User: The target is a bacterial DUF5071 domain-containing protein.

Target sequence: MRNKSIILPKDKFDLEICKNLQNLSDELFLEVTSELLTWLQDGNWPIFPEIIKLFIAKQDIAMDEISKVFNTNNVIWQYWILSELYPRLTAKNKMLINKQLEKFFNKLSLKEEKDEDDMNVIELLPFILNKKI

Starting minibinder: FLEGLSPFGRVVYRPIKMRFRDHPEEMPERARKIMRMLERGEGSDEEIWEEVKKLVAESDDGLRFRASAFEAILEQARQ

Here is the predicted structure of the unmutated complex.
């Protein structure tokens, strides 16, 4: 049962709620990590910057949930994580996920039918991982 | 035409396109200039980078915050 003091955003415009979430303890954040992470699915949502700030601040305890994004089929979500969150991770936390990202990149690159959403990630990821293409 | 762009050019083009994918009419004039430069093959990577820096400087607070991650990626791409 979730702690009753945790008030989560109900839509992409709940900026004040997201600002209040910056005060979450690590213990309470862990109860709602996966739910909050879903608000990073579209970088154009008004609450996205506030949720990103939260994940940057809590990154040391969030990496397991962040990594699960790359097991999904949501390439747009993956794009926003790679473009907006990954550059702001510490070197330690990048090292935790880099092998998974390399496998993810190889799998995506070998996909037979790639659309433009796939190509956004395929062309961005080498520069994020500091690889030559 | 994307295949004709340098790796740097594509890394500039795609994030701008993504930012305005739902509302392309809201694209700032500077971003439109950058897209035209890329589409016409005009300007060196350095000249395009200078225009990107101007775009970031002209952006409101929300776009400026996200553009700083974009600048970090582009700085690596210039290497």
């Amino acid at each position: 049962m979730r702690n009753k003091s945790i008030i989560l955003p109900k839509d992409k415009f709940d900026l004040e709620i997201c600002k209040n979430l910056q005060n979450l303890s690590d213990e309470l954040f862990l109860e709602v990590t996966s739910e909050l992470l879903t608000w990073l699915q579209d970088g154009n949502w008004p609450i996205f910057p506030e949720i990103i700030k939260l994940f940057i601040a809590k990154q040391d305890i969030a990496m397991d949930e962040i990594s699960k994004v790359f097991n999904t089929n949501n390439v747009i979500w993956q794009y926003w994580i790679l473009s907006e969150l990954y550059p702001r991770l510490t070197a330690k936390n990048k090292m935790l996920i880099n092998k998974q990202l390399e496998k993810f990149f190889n799998k995506l690159s070998l996909k037979e039918e790639k659309d433009e959403d796939d190509m956004n990630v395929i062309e961005l990821l080498p520069f994020i991982l500091n690889k030559k293409i | 035409f994307l295949e004709g762009l340098s790796p740097f050019g594509r890394v500039v083009y795609r994030p701008i396109k993504m930012r305005f994918r739902d509302h392309p009419e809201e694209m700032p004039e500077r971003a439109r200039k950058i897209m035209r430069m890329l589409e016409r093959g005009e300007g060196s990577d350095e000249e395009i980078w200078e225009e990107v820096k101007k775009l970031v400087a002209e952006s409101d607070d929300g776009l400026r915050f996200r553009a700083s991650a974009f600048e970090a990626i582009l700085e690596q791409a210039r290497q």

All structures and outcomes here are computed predictions, not measurements.

The first trial is R21→K/F65→Y. Binder loop residue R21 forms a salt bridge with target D117, while F65 in helix 4 has no stable contact. Should this pair be avoided?

Reply: Yes, predicted binding drops, so the starting design remains the baseline. The variant cannot be placed reliably on the target, leaving the cause unclear.

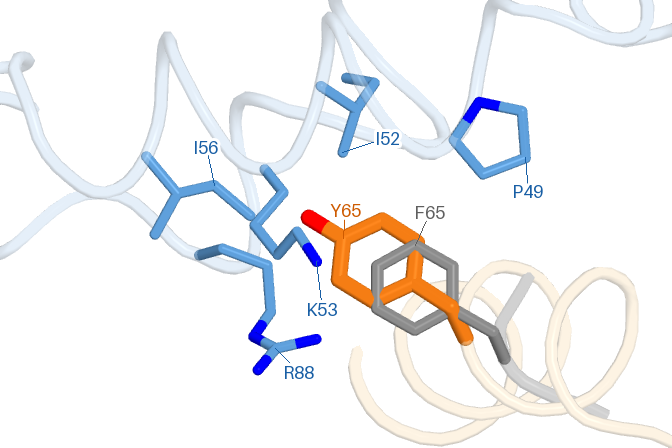
F65→Y with target P49, I52, K53, I56 and R88; the old side chain is gray, the new one orange and target residues blue. Each close-up shows one of several predicted models, with close polar atoms joined by dashes; some don't hold up in repeat predictions, and the text doesn't count them.

User: Binder P15 in helix 1 only grazes target Y79. Will P15→D let the binder engage the target more strongly?

Reply: Yes, far more strongly in the prediction, making this the baseline. D15 hydrogen-bonds to Y79, and binder R19 gains packing against target W80 and a salt bridge to E84, although binder R14 loses its bridge to E123. The new contacts may help, as may removing a proline from a helix.

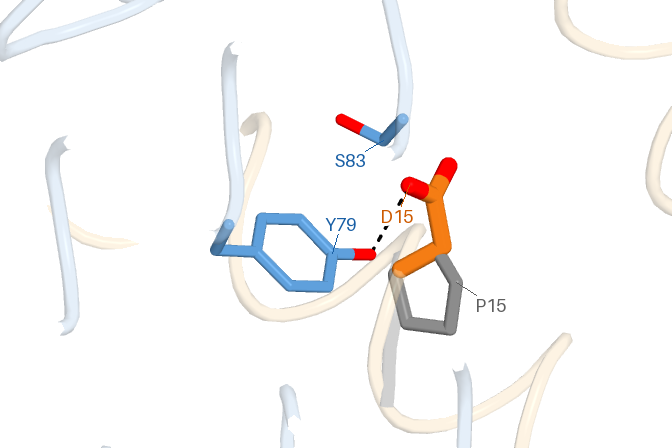
P15→D with target Y79 and S83.

User: In binder helix 4, S68 hydrogen-bonds to target R88, and Q76 brushes target F127 and I128. Could S68→E/Q76→I weaken the interaction?

Reply: Unlikely; predicted binding stays similar, and the baseline stands. E68 loses the hydrogen bond and just reaches target P87, while I76 rests against F127. Binder R66 moves its packing from target E84 to the like-charged R88. Gains and losses may cancel.

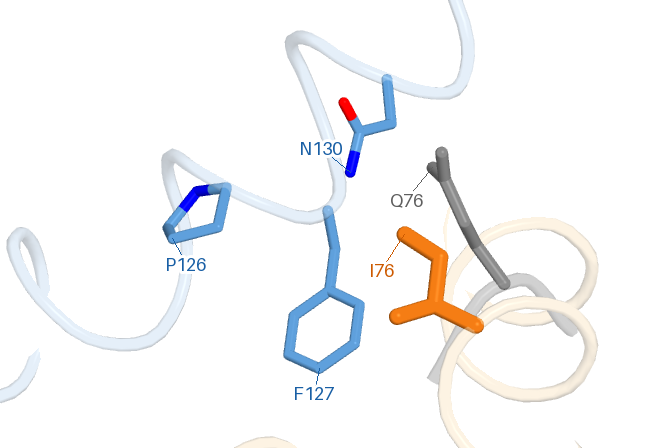
Q76→I with target P126, F127 and N130, the old binder overlaid on the new pose.

User: Binder D15 hydrogen-bonds to target Y79, while loop residue S59 has no lasting contact. Would D15→G/S59→A be a gain or a loss for binding?

Reply: A predicted gain, and both substitutions join the baseline. G15 only skims Y79, and A59 stays uninvolved. Binder R19 now hydrogen-bonds to Y79, P7 meets target I133, and R14 trades packing for a salt bridge with target E123, though R21 loses its bridge. Perhaps losing proline matters more than having aspartate, but the contribution of A59 is unresolved.

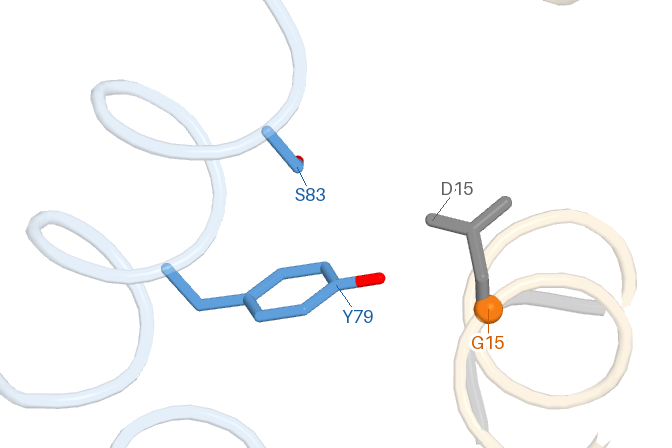
D15→G with target Y79 and S83.

User: Binder R14 in helix 1 bridges to target E116 and E123, lies against M119 and N120, and hydrogen-bonds to N120. Binder A69 in helix 4 touches target E84. Should R14→Q/A69→V be avoided?

Reply: Yes, binding is expected to drop, so neither is kept. Q14 retains only packing with N120, and V69 meets target P87. Losing a positive charge beside two glutamates is a plausible cost, despite new bridges from binder K17 and R21, but valine may contribute.

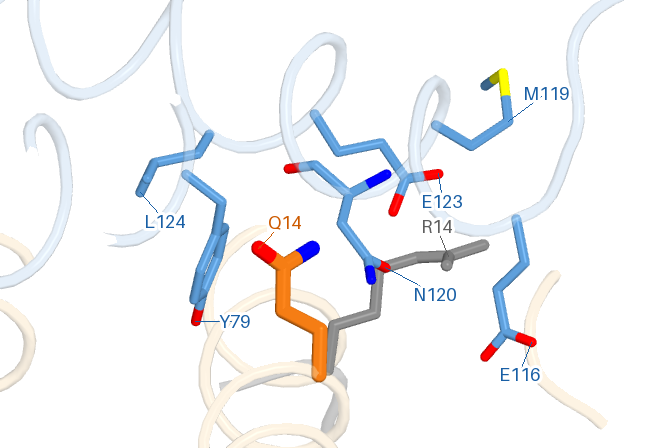
R14→Q with target Y79, E116, M119, N120, E123 and L124.

User: Binder F8 in helix 1 lies against target F127. Binder R66 in helix 4 contacts target G43 and E84, with a hydrogen bond to the G43 backbone and a salt bridge to E84. Will F8→L/R66→K strengthen engagement?

Reply: Yes, modelled binding is stronger, and this becomes the baseline. L8 still meets F127, now joined by binder L74. K66 keeps the G43 bond and E84 packing without the salt bridge. The smaller leucine may let the helices fit better around F127, though neither substitution is tested alone.

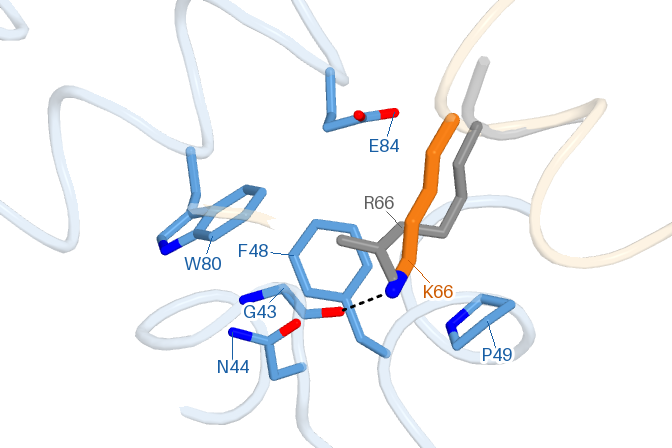
R66→K with target G43, N44, F48, P49, W80 and E84.

User: Binder A69 now sits against target E84 and P87. Could A69→P weaken the interaction?

Reply: Yes, it is predicted to, so alanine stays. P69 contacts target S83 and E84, while binder F65 loses I56 packing and its R88 hydrogen bond, and K66 loses its G43 bond. Proline probably distorts helix 4.

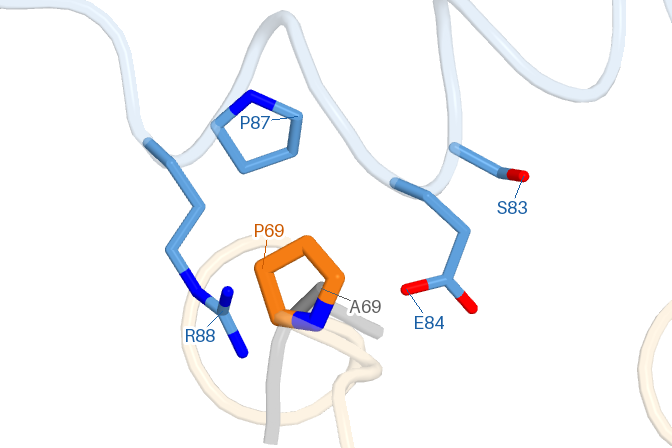
A69→P with target S83, E84, P87 and R88.

User: Neither binder E26, in a loop, nor G62, in helix 4, consistently touches the target. Would E26→L/G62→K be a gain or a loss?

Reply: A computed loss, leaving the baseline unchanged. Neither new residue engages the target, and binder K66 adds a hydrogen bond to target N44. The contacts do not explain this result.

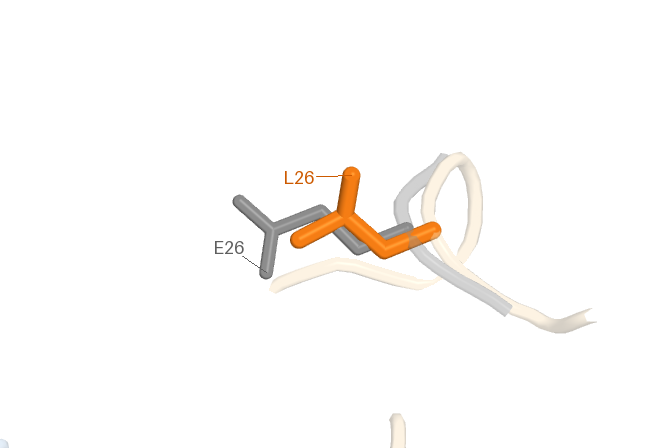
E26→L, with no target residue close enough to draw.

User: Binder F65 now nestles against target I52, I56 and R88, with a backbone hydrogen bond to R88. Binder K66 holds target G43 and E84. Should F65→I/K66→D be avoided?

Reply: Yes, predicted binding falls sharply, and the pair is dropped. Neither position keeps a stable contact, the binder shifts, and its A69 and I73 lose packing. Removing the aromatic ring while placing an acid near E84 may unseat helix 4.

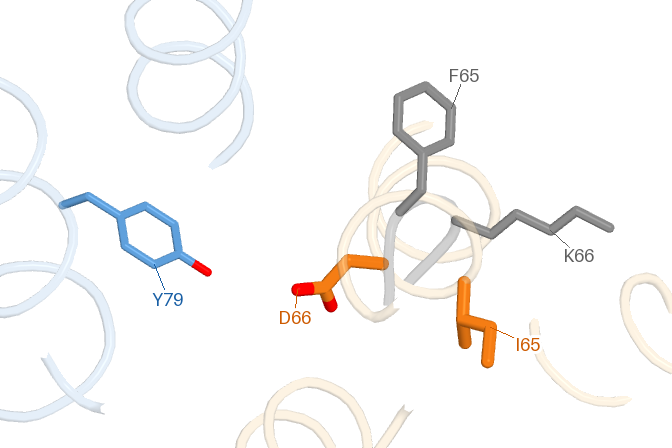
F65→I/K66→D with target Y79, the old binder overlaid on the new pose.

User: Binder E26 has no regular partner, while K66 contacts target G43 and E84. Will E26→L/K66→D let the binder engage more strongly?

Reply: No, far less strongly in the prediction, so the baseline holds. L26 remains uninvolved. D66 forms a salt bridge with target R88, but binder F65 loses its I52 and I56 packing and its R88 bond. The new bridge apparently cannot compensate.

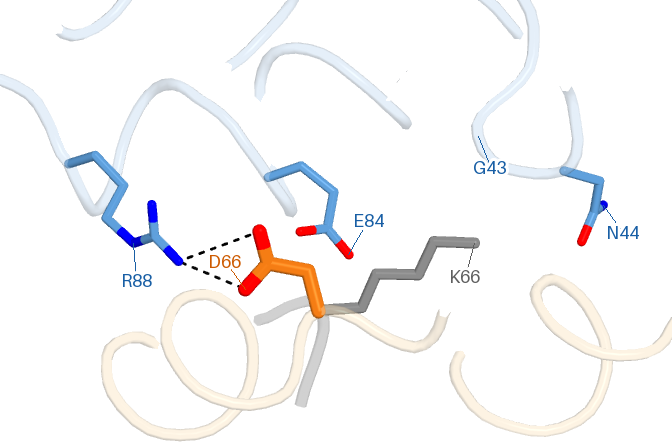
K66→D with target G43, N44, E84 and R88.

User: In binder helix 4, A67 lacks a steady contact and S68 hydrogen-bonds to target R88. Could A67→F/S68→T weaken the interaction?

Reply: Yes, weaker binding is expected, and neither is kept. F67 finds no partner, and T68 only grazes R88. Binder F65 loses target I56, and K66 loses its G43 bond and E84 packing. Added bulk at either position may disturb how the helix sits.

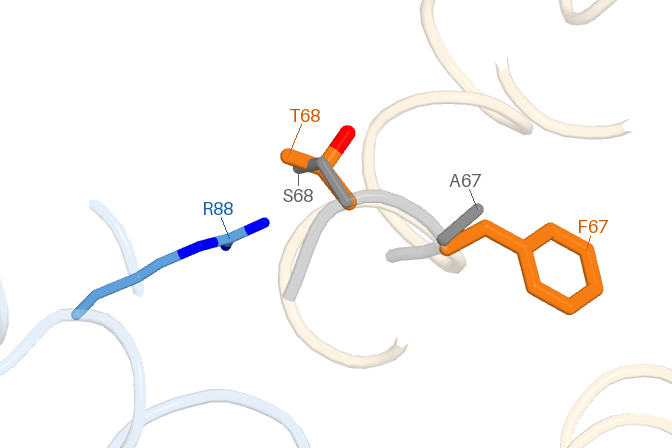
A67→F/S68→T with target R88.

User: Binder loop residue H23 has no stable contact, whereas F65 rests on target I52, I56 and R88. Would H23→R/F65→I be a gain or a loss?

Reply: A predicted loss, so the baseline stays. R23 makes no lasting contact, I65 moves to target P49 and K53, and binder L74 leaves target F127. Isoleucine may fit the I52 and I56 patch less well than phenylalanine, although an effect of R23 remains possible.

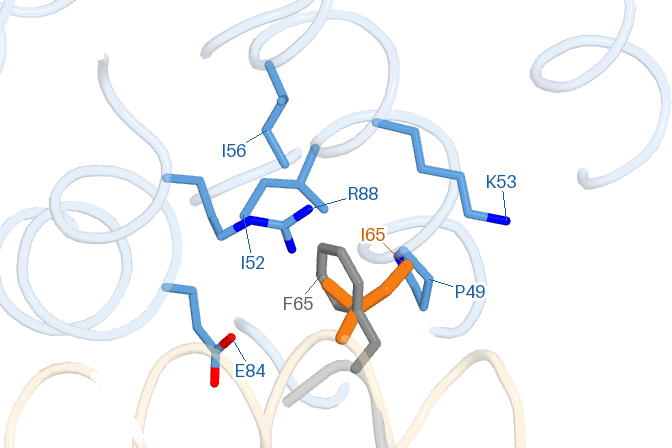
F65→I with target P49, I52, K53, I56, E84 and R88.

User: Binder R64 in helix 4 has no consistent partner, while K66 meets target G43 and E84. Should R64→G/K66→D be avoided?

Reply: Yes, computed binding drops steeply, and both are discarded. G64 only brushes E84, as D66 does target R88. The pose shifts, and binder F65 loses its isoleucine contacts and R88 bond. Glycine may loosen the helix, compounding the charge reversal.

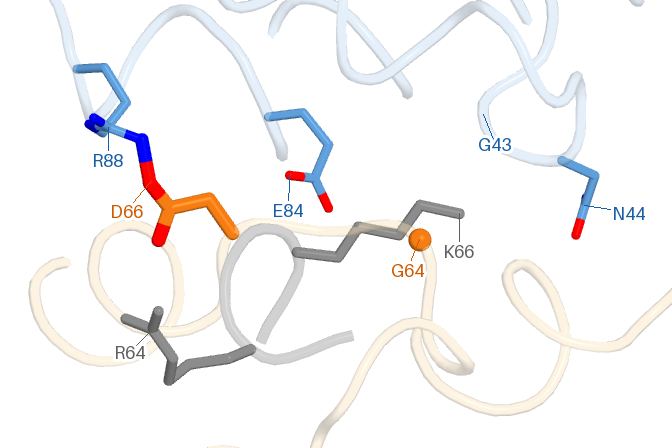
R64→G/K66→D with target G43, N44, E84 and R88.

User: Binder R40 in helix 2, like R64, makes no steady contact. Will R40→E/R64→G give stronger engagement?

Reply: No, it is modelled as weaker, and the baseline remains. Neither replacement engages the target, yet binder F65, K66 and A69 lose packing with target I56, E84 and P87, respectively. The effect seems indirect, perhaps through helix flexibility or overall charge.

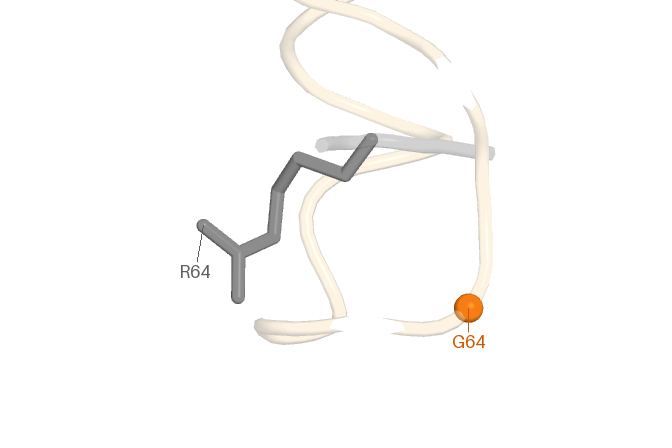
R64→G, the old binder overlaid on the new pose, with no target residue near enough to draw.

User: Binder K66 bonds to the target G43 backbone and lies against E84. Could K66→D alone weaken the interaction?

Reply: Yes, predicted binding weakens, so lysine stays. D66 sits near the like-charged E84, and binder F65 again loses its isoleucine contacts and R88 bond. Aspartate's side chain cannot donate the G43 hydrogen bond, and its charge probably suits this site poorly. The larger drops in earlier pairings suggest the accompanying substitutions also matter.

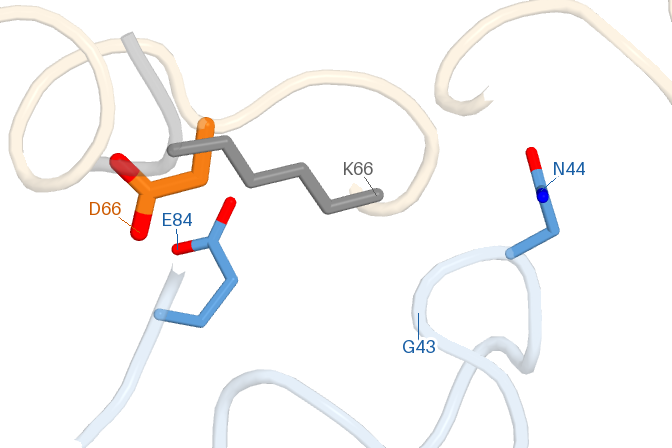
K66→D with target G43, N44 and E84.

User: Binder R30 in helix 2 has no stable contact, while K66 engages target G43 and E84. Would R30→A/K66→D be a gain or a loss?

Reply: An expected loss, and neither is adopted. A30 stays uninvolved, D66 scarcely reaches E84, and binder F65 loses the same contacts. This resembles K66→D alone, suggesting that aspartate is the main cause.

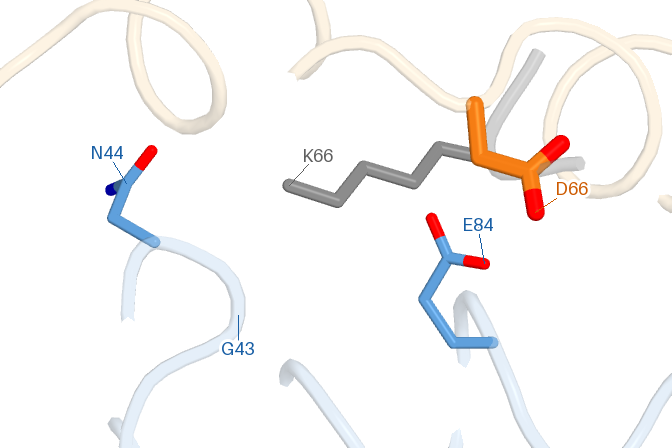
K66→D beside target G43, N44 and E84.

User: Which design is best overall, and what does this target want from a binder?

Reply: The best carries F8→L/P15→G/S59→A/R66→K. It is predicted to bind far better than the start, with a confidently modelled interface.

Final sequence: FLEGLSPLGRVVYRGIKMRFRDHPEEMPERARKIMRMLERGEGSDEEIWEEVKKLVAEADDGLRFKASAFEAILEQARQ

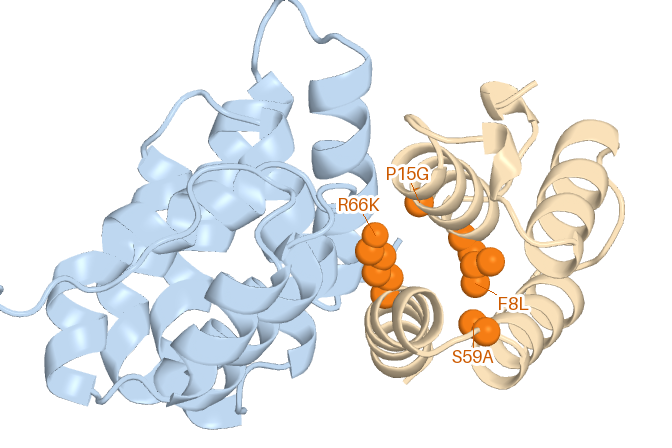
The final complex, with the target pale blue, the binder pale orange and side chains that differ from the start as orange spheres.

The predictions favor an interface carried by binder helices 1 and 4. Arginines at binder positions 10, 14 and 19, plus 21 in the adjoining loop, pair with target E123, E116, E84 and D117, respectively. Nonpolar binder residues P7, L8, V11, I73, L74 and A77 surround target F127, while binder M18 lies against target Y79 and W80. At binder position 15, aspartate fares better than proline, and glycine better still when accompanied by A59.

On helix 4, they favor phenylalanine at 65 against target I52 and I56, a long positive side chain at 66 reaching target G43 and E84, serine at 68 for target R88, and alanine at 69. They disfavor aspartate at 66 and proline at 15 or 69. Replacing binder R14 or F65 also looks risky, though that evidence comes from paired substitutions, and even positions without target contacts are not always safe to change.